Target, an HdeA/HdeB family protein from Alphaproteobacteria: MMLKNSIKSTACAALFVLPTFAVADDSAEQLVQDALPVMHYTCASIAEEADGDEEFVVAVVGKMTALSLYNRQINIEDHAATDEEKAQLREAFIAALSEGCAADKNALLGGVVDNAVKSTLGL

Starting nanobody (VHH): QLQLVESGGGLVQAGGSMRLSCAASRSIASDMAGWHRQAPGKQRELVAKILVSNTDWADSVKGRFTISRDNTKNTVYLQMNSLKVEDTAVYYCAAGNIPSDALYWGQGTQVTVSS

Predicted complex (target, then binder):
Amino acid sequence: MMLKNSIKSTACAALFVLPTFAVADDSAEQLVQDALPVMHYTCASIAEEADGDEEFVVAVVGKMTALSLYNRQINIEDHAATDEEKAQLREAFIAALSEGCAADKNALLGGVVDNAVKSTLGL
Amino acid sequence: QLQLVESGGGLVQAGGSMRLSCAASRSIASDMAGWHRQAPGKQRELVAKILVSNTDWADSVKGRFTISRDNTKNTVYLQMNSLKVEDTAVYYCAAGNIPSDALYWGQGTQVTVSS
Repeated sequence: MMLKNSIKSTACAALFVLPTFAVADDSAEQLVQDALPVMHYTCASIAEEADGDEEFVVAVVGKMTALSLYNRQINIEDHAATDEEKAQLREAFIAALSEGCAADKNALLGGVVDNAVKSTLGL
Repeated sequence: QLQLVESGGGLVQAGGSMRLSCAASRSIASDMAGWHRQAPGKQRELVAKILVSNTDWADSVKGRFTISRDNTKNTVYLQMNSLKVEDTAVYYCAAGNIPSDALYWGQGTQVTVSS
């Protein structure tokens, strides 16, 4: 509430320089909007909600992965140029997800995904 | 399930321009999305792809084609400029979640470049 009012009063002069930046950068905004409804899942709760629907789990992980890559400014092509290298990265990423969830089934899935991005890309 | 529908293909003279559209049945902002093409008697080849803020394209179209997306419309575009007869092909839209190897494909749209 008060944060909105502060932003509006501060924004009138300065944010005509910035408003197109915030609105025009729809890749980040859409990534966040897509991920928000699923950021509450833990490893255990996503497995229970999915009830064997692998496509659902892949879609949720995909949203979290895209957000993680954006936040870390990672381009996958810088780390794997060939199809074989990309397949090896994908396999390592899936293994890191499995290990992270096995270590703590109550961990937030978004954090496990972000850790898997970090560990498989050597950051 | 993801459905992709291409549009915008047709006949164009060499040197001309054309924009292809790929409408998705859901948000694909987090997907790897792209365009492939298949000329008669040739294998399907990657033309351009987009993931988040990163784009890549085949050498044969570098500098002539641009891939972009409008997330408010769940649509990916291929802007094709300086078209050559060699660009004649069926153009396919593809998209898929990053953790998966699986791609969803559109039905294709014919692009014919006449001299």

The site is mostly helical. Its middle, from target Val58 to Tyr70, is largely nonpolar apart from Lys63 and is bordered by the charged Asp34, Glu55, Glu77, Lys86 and Arg90. The binder's CDR1 lies by target Gln30 and Asp34, CDR2 reaches the loop at Asn75, and CDR3 covers the middle. Numbering is sequential along each chain, not by an antibody scheme, and replacements are always in the binder. All structures and changes in binding here are computed, not measured.

## Variant 1

N54G/D101P replaces CDR2 Asn54, which rests on target Asn75, and CDR3 Asp101, which forms a salt bridge with target Arg90. The variant is predicted to bind far more weakly than the start. No reliable pose emerges, so the lost charge pair and altered loop flexibility are only candidate causes.

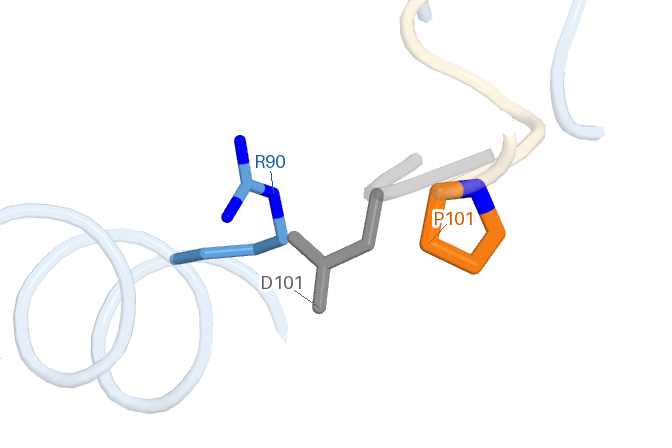
D101P laid onto the earlier pose beside target Arg90, with the old side chain gray, the new one orange and target residues blue. Here and below, any dashes link polar atoms that lie close in one sampled model; the description keeps to bonds found in a majority of the models.

## Variant 2

In S27N/P99L, CDR1 loses Ser27, hydrogen-bonded to target Asp34, and CDR3 loses Pro99, which sits against target Val61 and Gly62. Predicted binding is weaker than for the start. The complex is too uncertain to read, and this pair alone cannot show which replacement is responsible.

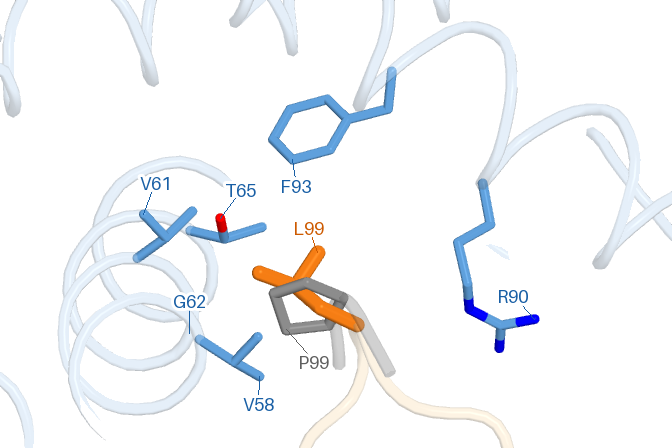
P99L with target Val61, Gly62, Arg90 and Phe93.

## Variant 3

S30L/L51Y enlarges CDR1 Ser30, which touches target Lys63, and CDR2 Leu51, which touches target Ile76. The result is expected to bind far more weakly, leaving the start as the best design so far. Crowding is plausible, but there is no dependable structure to confirm it.

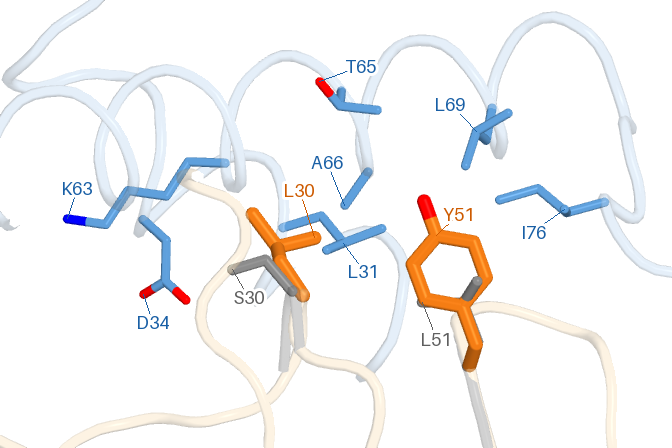
S30L/L51Y laid onto the earlier pose, with target Asp34, Lys63, Leu69 and Ile76.

## Variant 4

P99L now comes alone. Besides touching target Val61 and Gly62, Pro99 hydrogen-bonds through its backbone to target Arg90. This variant is predicted to bind far more tightly and becomes the best design so far.

Leu99 keeps the Val61 contact and the backbone bond and reaches target Phe93. Binder Asn97 gains a hydrogen bond to the backbone of target Val58, while some packing on target Ala66 and Arg90 is lost. Leucine probably fills a nonpolar patch that proline cannot span. The comparison also points to S27N as the liability in variant 2.

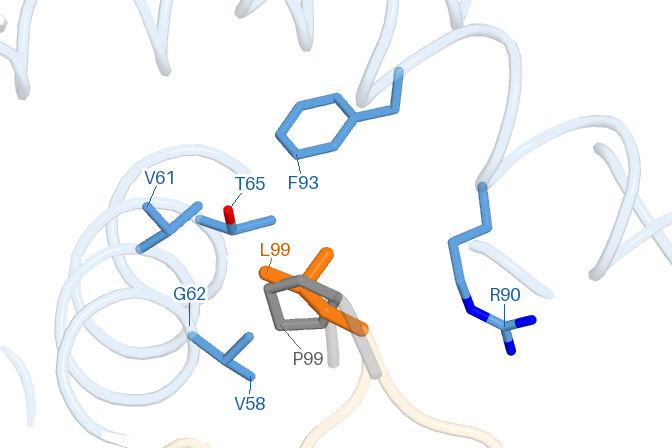
P99L among target Val58, Val61, Thr65 and Phe93.

## Variant 5

With Leu99 carried forward, S27N/N54G/N97T/D101P alters all three loops. Ser27 and Asn97 hydrogen-bond to target Asp34 and Val58, Asn54 touches target Asn75, and Asp101 pairs with target Arg90. The prediction is for much weaker binding. No trustworthy pose results, and the cost cannot be divided among the four replacements.

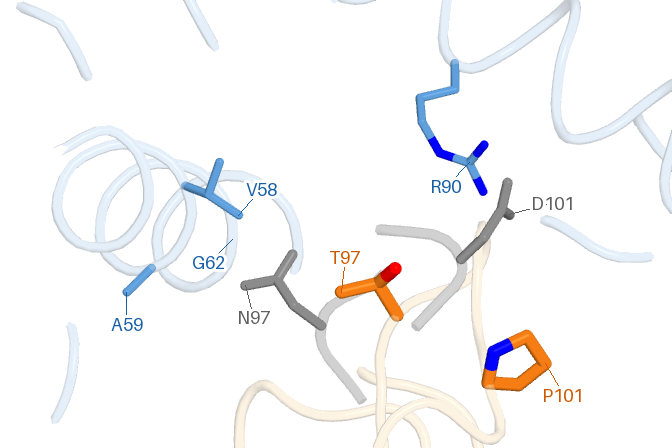
N97T/D101P laid onto the earlier pose, with target Val58, Ala59 and Arg90.

## Variant 6

V52L/N54V/L99F/D101G changes CDR2 and CDR3. Val52 lies against target Leu31, Ala66 and Tyr70, Asn54 against target Asn75, and Leu99 against target Val61 and Phe93, while Asp101 pairs with target Arg90. The variant is predicted to bind more weakly.

It also docks differently. Phe99 meets target Leu67, Ser68, Asn71 and Asp114, Val54 moves to the stretch around target Val32, which Leu52 only grazes, and Gly101 makes a backbone hydrogen bond with target Leu108. The move suggests that these residues together suit the original site poorly.

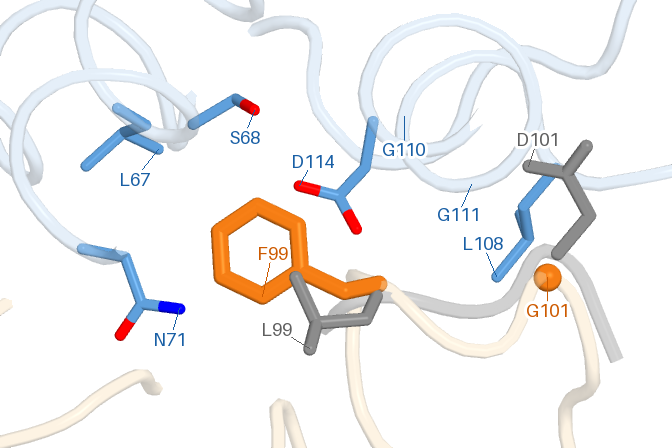
L99F/D101G with the old binder laid onto the new pose, near target Leu67, Asn71, Leu108 and Asp114.

## Variant 7

A29K/N54R puts long, positive side chains in place of CDR1 Ala29, next to target Gln30, and CDR2 Asn54, next to target Asn75. Modelled binding is far weaker. Without a credible pose, the effects of bulk and charge cannot be separated.

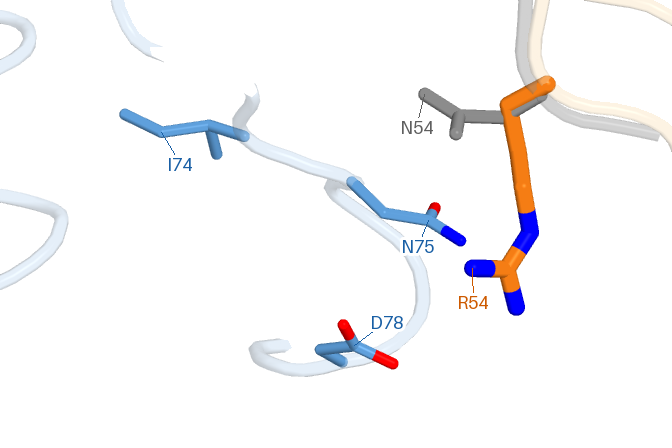
N54R laid onto the earlier pose, with target Ile74, Asn75 and Asp78.

## Variant 8

S27L/A29L/S30E/S100Y replaces the CDR1 residues facing target Asp34, Gln30 and Lys63, along with CDR3 Ser100, which only brushes target Arg90. This combination is predicted to bind much more weakly, and its placement is uncertain. Leucine cannot make the side-chain hydrogen bond of Ser27, and four larger residues may be hard to accommodate.

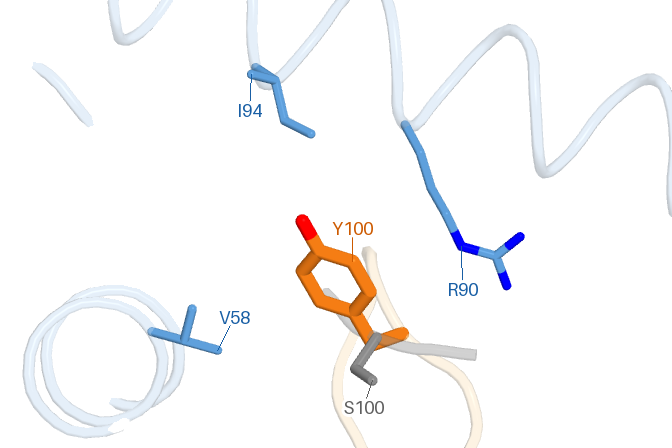
S100Y with target Val58, Arg90 and Ile94.

## Variant 9

D101W exchanges the CDR3 aspartate that pairs with target Arg90 for a large aromatic residue. Computed binding weakens sharply, with no well-defined pose. The position clearly matters in this design, though the cause could be the missing charge, the bulk of the ring or a change in loop shape.

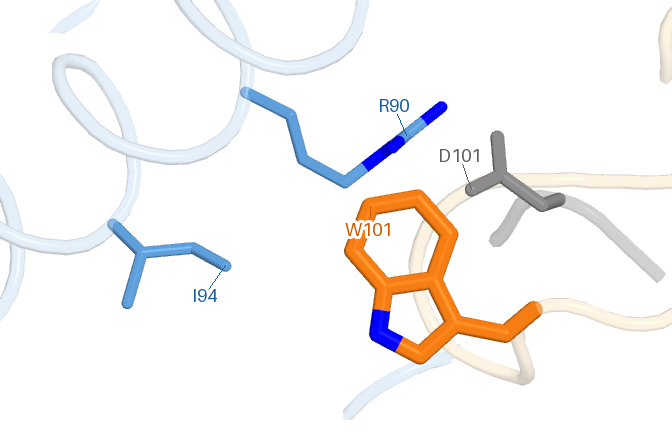
D101W laid onto the earlier pose beside target Arg90 and Ile94.

## Variant 10

S53G/N54G/D56H/A102R makes three replacements in CDR2 and one in CDR3. Ser53 and Ala102 have no steady partner, Asn54 touches target Asn75, and Asp56 sits near the likewise negative target Glu77. The variant is predicted to bind more tightly, and all four replacements are carried forward.

Arg102 forms a salt bridge with target Glu55, and the Gly53 backbone hydrogen-bonds to target Asn75. Gly54 and His56 make little contact, while packing grows on target Gly62, Ala66 and Leu69. A better charge match at both edges of the site is a likely contributor, although no replacement is isolated.

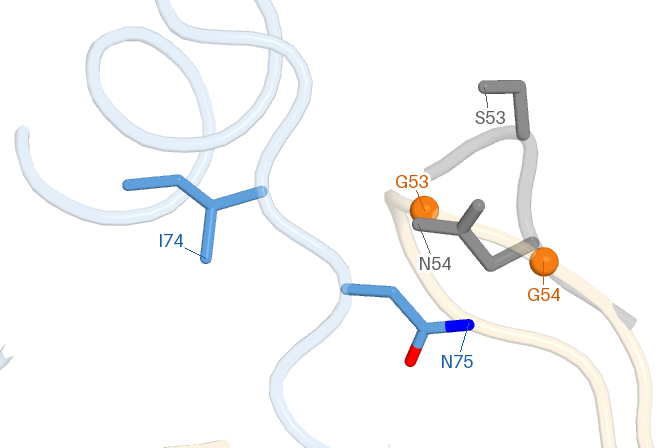
S53G/N54G beside target Ile74 and Asn75.

## Variant 11

M32E/G54N changes CDR1 Met32, which has no steady contact, and restores asparagine at Gly54, which just grazes target Asn75. Tighter binding is predicted, making this the best design so far.

Asn54 rests on target Asn75 and hydrogen-bonds to the backbone of target Ile74, while the Gly53 bond and some packing on target Ala66 and Leu69 disappear. Glu32 lies near target Glu77, a like charge, which does not explain a gain. The asparagine's bond is the more evident reason, but both replacements arrive together and both stay.

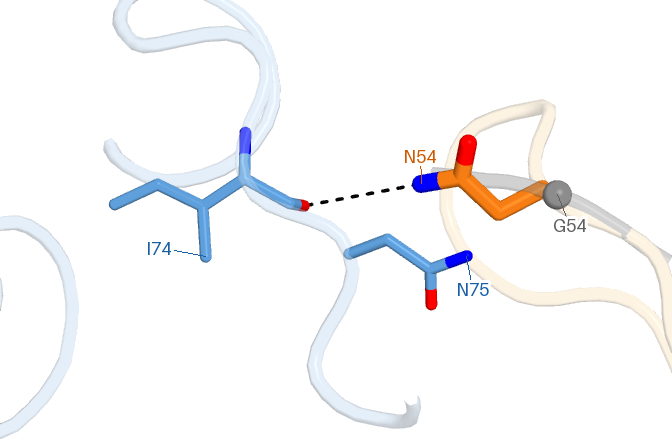
G54N beside target Ile74 and Asn75.

## Variant 12

S27Y/S30D replaces two CDR1 serines, the first bonded to target Asp34 and the second touching target Lys63. The pair is predicted to bind far more weakly.

The new contacts look favorable and do not readily explain this. Tyr27 still hydrogen-bonds to Asp34, and binder Asp30, Glu32 and Asp101 gain salt bridges with target Lys63, Lys86 and Arg90. However, Ala29 leaves target Gln30 and Leu99 leaves target Gly62, so added charge pairs may not compensate for a poorer fit.

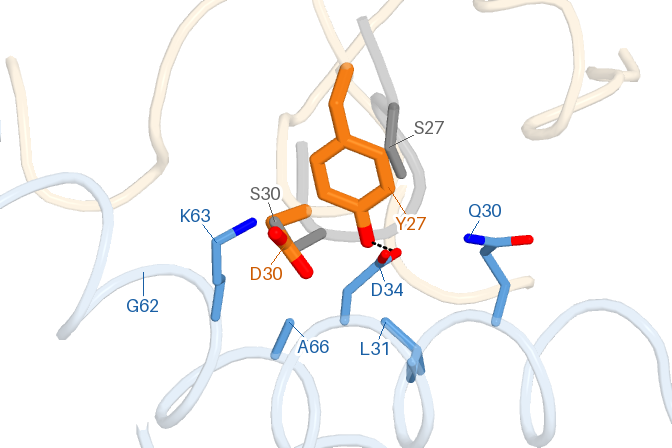
S27Y/S30D with target Gln30, Asp34, Gly62 and Lys63.

## Variant 13

S27N/N54S changes two hydrogen-bonding residues, Ser27 at target Asp34 and Asn54 at the backbone of target Ile74. Binding is expected to be much weaker. Asn27 and Ser54 scarcely reach the target, and losing both bonds probably outweighs the packing gained on target Glu77 and Ala66.

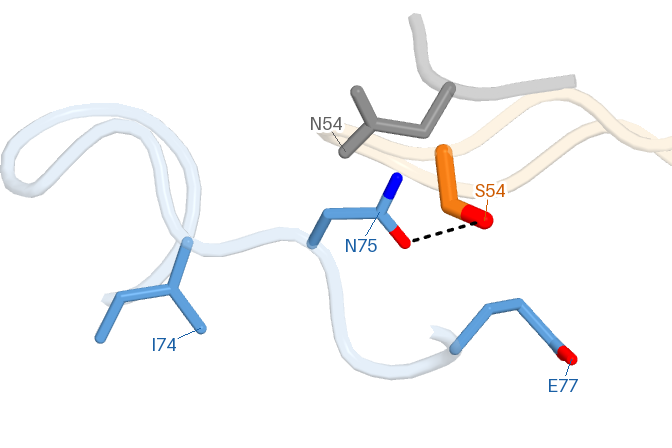
N54S with target Ile74, Asn75 and Glu77.

## Variant 14

I98Y acts on CDR3 Ile98, which lies against target Thr65 and bonds through its backbone to target Arg90. With this single replacement the nanobody is predicted to bind far more weakly.

Tyr98 keeps the backbone bond but contacts target Ile76 instead. Asn54 loses its bond to target Ile74, and Leu99 comes off target Gly62. The ring seems too large for the space by Thr65 and may unsettle both loops.

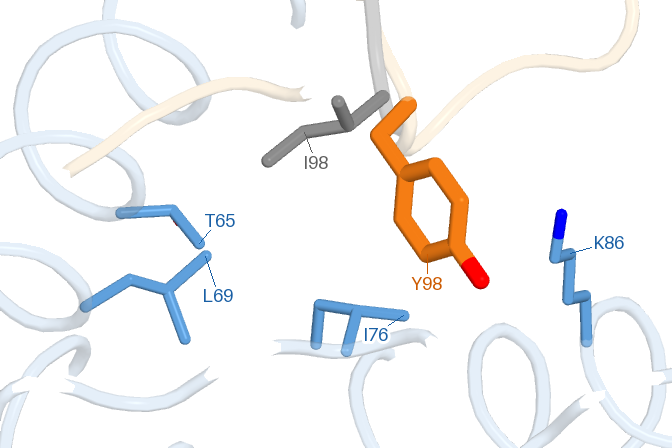
I98Y among target Thr65, Leu69, Ile76 and Lys86.

## Variant 15

N54L/L99M replaces Asn54, bonded to the target loop at Ile74, and Leu99, seated on target Val61, Gly62 and Phe93. Predicted binding falls steeply. Leu54 still touches target Asn75 but has no polar group for the bond, and Met99 keeps Val61 and Phe93 while losing Gly62. Either change could contribute.

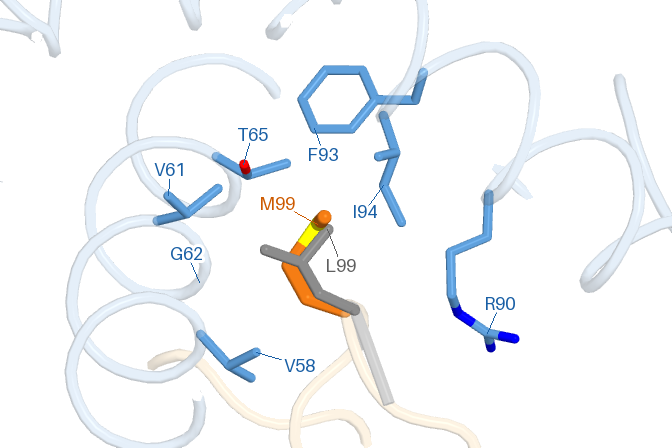
L99M with target Val61, Gly62, Phe93 and Ile94.

## Variant 16

S27N/A29V/N97P/I98V alters the CDR1 contacts with target Asp34 and Gln30 and the CDR3 contacts with target Val58 and Thr65. The variant is predicted to bind about as tightly as the best design so far and is not carried forward.

Asn27 hardly reaches Asp34, but binder Ser30 takes over that hydrogen bond, perhaps explaining why S27N is tolerated here. Val29 touches target Gln30 and Asp34, and Val98 meets target Gly62, Thr65 and Ala66. Against that, Pro97 lacks the bond to Val58, Asn54 loses its bond and Leu99 loses some packing. The gains and losses appear to cancel.

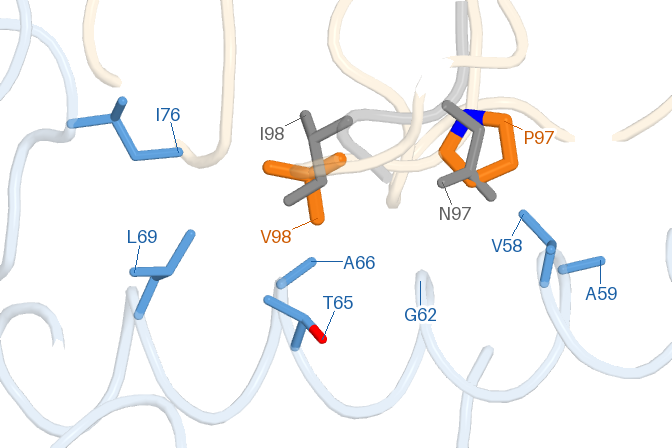
N97P/I98V with target Val58, Gly62, Thr65 and Ala66.

## Variant 17

S30F/H56K/N97H/L99I replaces Ser30 at target Lys63, His56 at the fringe of target Glu77, Asn97 at target Val58, and Leu99 on the nonpolar patch. Far weaker binding is predicted.

Each new residue finds partners: Phe30 spreads over target Leu31, Asp34, Lys63 and Ala66, Lys56 pairs with target Glu77, His97 touches target Val58 and Ala59, and Ile99 covers the patch. Yet the pose shifts, the hydrogen bonds from positions 27 and 97 vanish, and Ala29 leaves target Gln30. The added bulk may displace the binder.

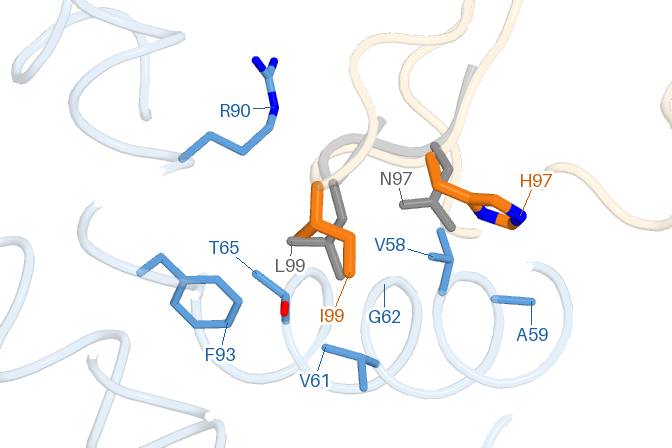
N97H/L99I with target Val58, Ala59, Val61 and Phe93.

## Variant 18

N54T changes only the asparagine that bonds to target Ile74 and rests on target Asn75. The variant is predicted to bind more weakly. Thr54 keeps the Asn75 contact but loses the hydrogen bond, probably because its hydroxyl has less reach than the amide. A backbone bond from Leu99 to target Arg90 does not make up the difference.

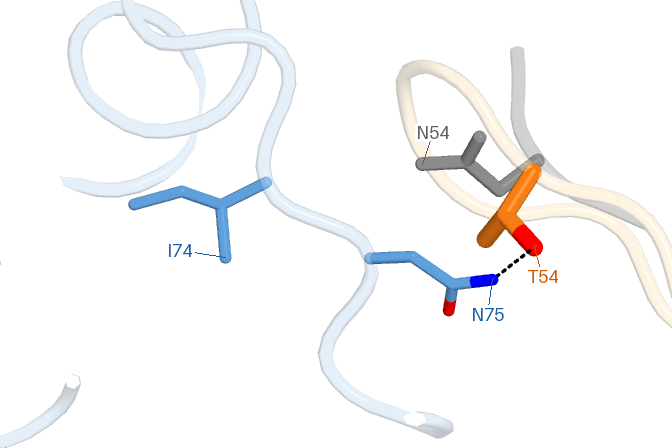
N54T beside target Ile74 and Asn75.

## Variant 19

A29V/S30G/E32D/L99N changes the CDR1 residues near target Gln30, Lys63 and Glu77, plus the leucine on target Val61, Gly62 and Phe93. The modelled result is much weaker binding, with no settled pose. A polar amide on the nonpolar patch is a reasonable suspect, though it is not tested alone.

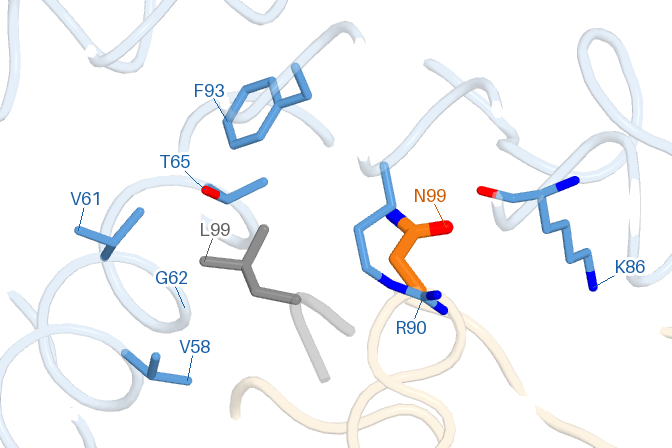
L99N laid onto the earlier pose, with target Val61, Gly62, Arg90 and Phe93.

## The resulting design

The best design overall is variant 11, which carries M32E/S53G/D56H/P99L/A102R and is predicted to bind far more tightly than the start, with a confidently modelled interface.

Final sequence: QLQLVESGGGLVQAGGSMRLSCAASRSIASDEAGWHRQAPGKQRELVAKILVGNTHWADSVKGRFTISRDNTKNTVYLQMNSLKVEDTAVYYCAAGNILSDRLYWGQGTQVTVSS

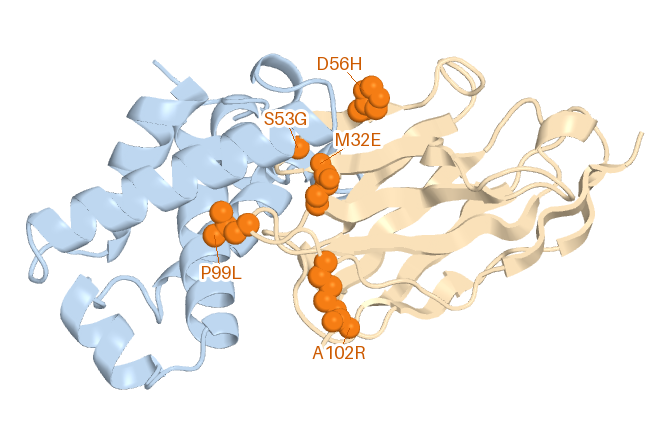
The whole final complex, with the target pale blue, the binder pale orange and the side chains that differ from the start as orange spheres.

## What this target wants

The predictions favor aliphatic CDR3 side chains in the middle of the site. The clearest case is Leu99, on target Val61, Gly62 and Phe93. Beside it, Ile98 suits target Thr65, where tyrosine is costly and valine is tolerated in one combination. In CDR2, Val52 adds nonpolar contact with target Leu31 and Ala66.

Around this core they favor compact polar residues with suitable reach: Ser27 for target Asp34, Asn54 for the backbone of target Ile74, and Asn97 for the backbone of target Val58. Ala29 and Ser30 stay small, and Lys49 pairs with target Glu77. Removing the acid at binder position 56 and adding Arg102 are supported only as part of a group.

The predictions argue against tryptophan at binder position 101 and threonine at 54, and, less directly, against bulky CDR1 residues or a polar residue at 99. Extra salt bridges and broader packing are not favored when they come at the expense of the existing hydrogen bonds and close fit.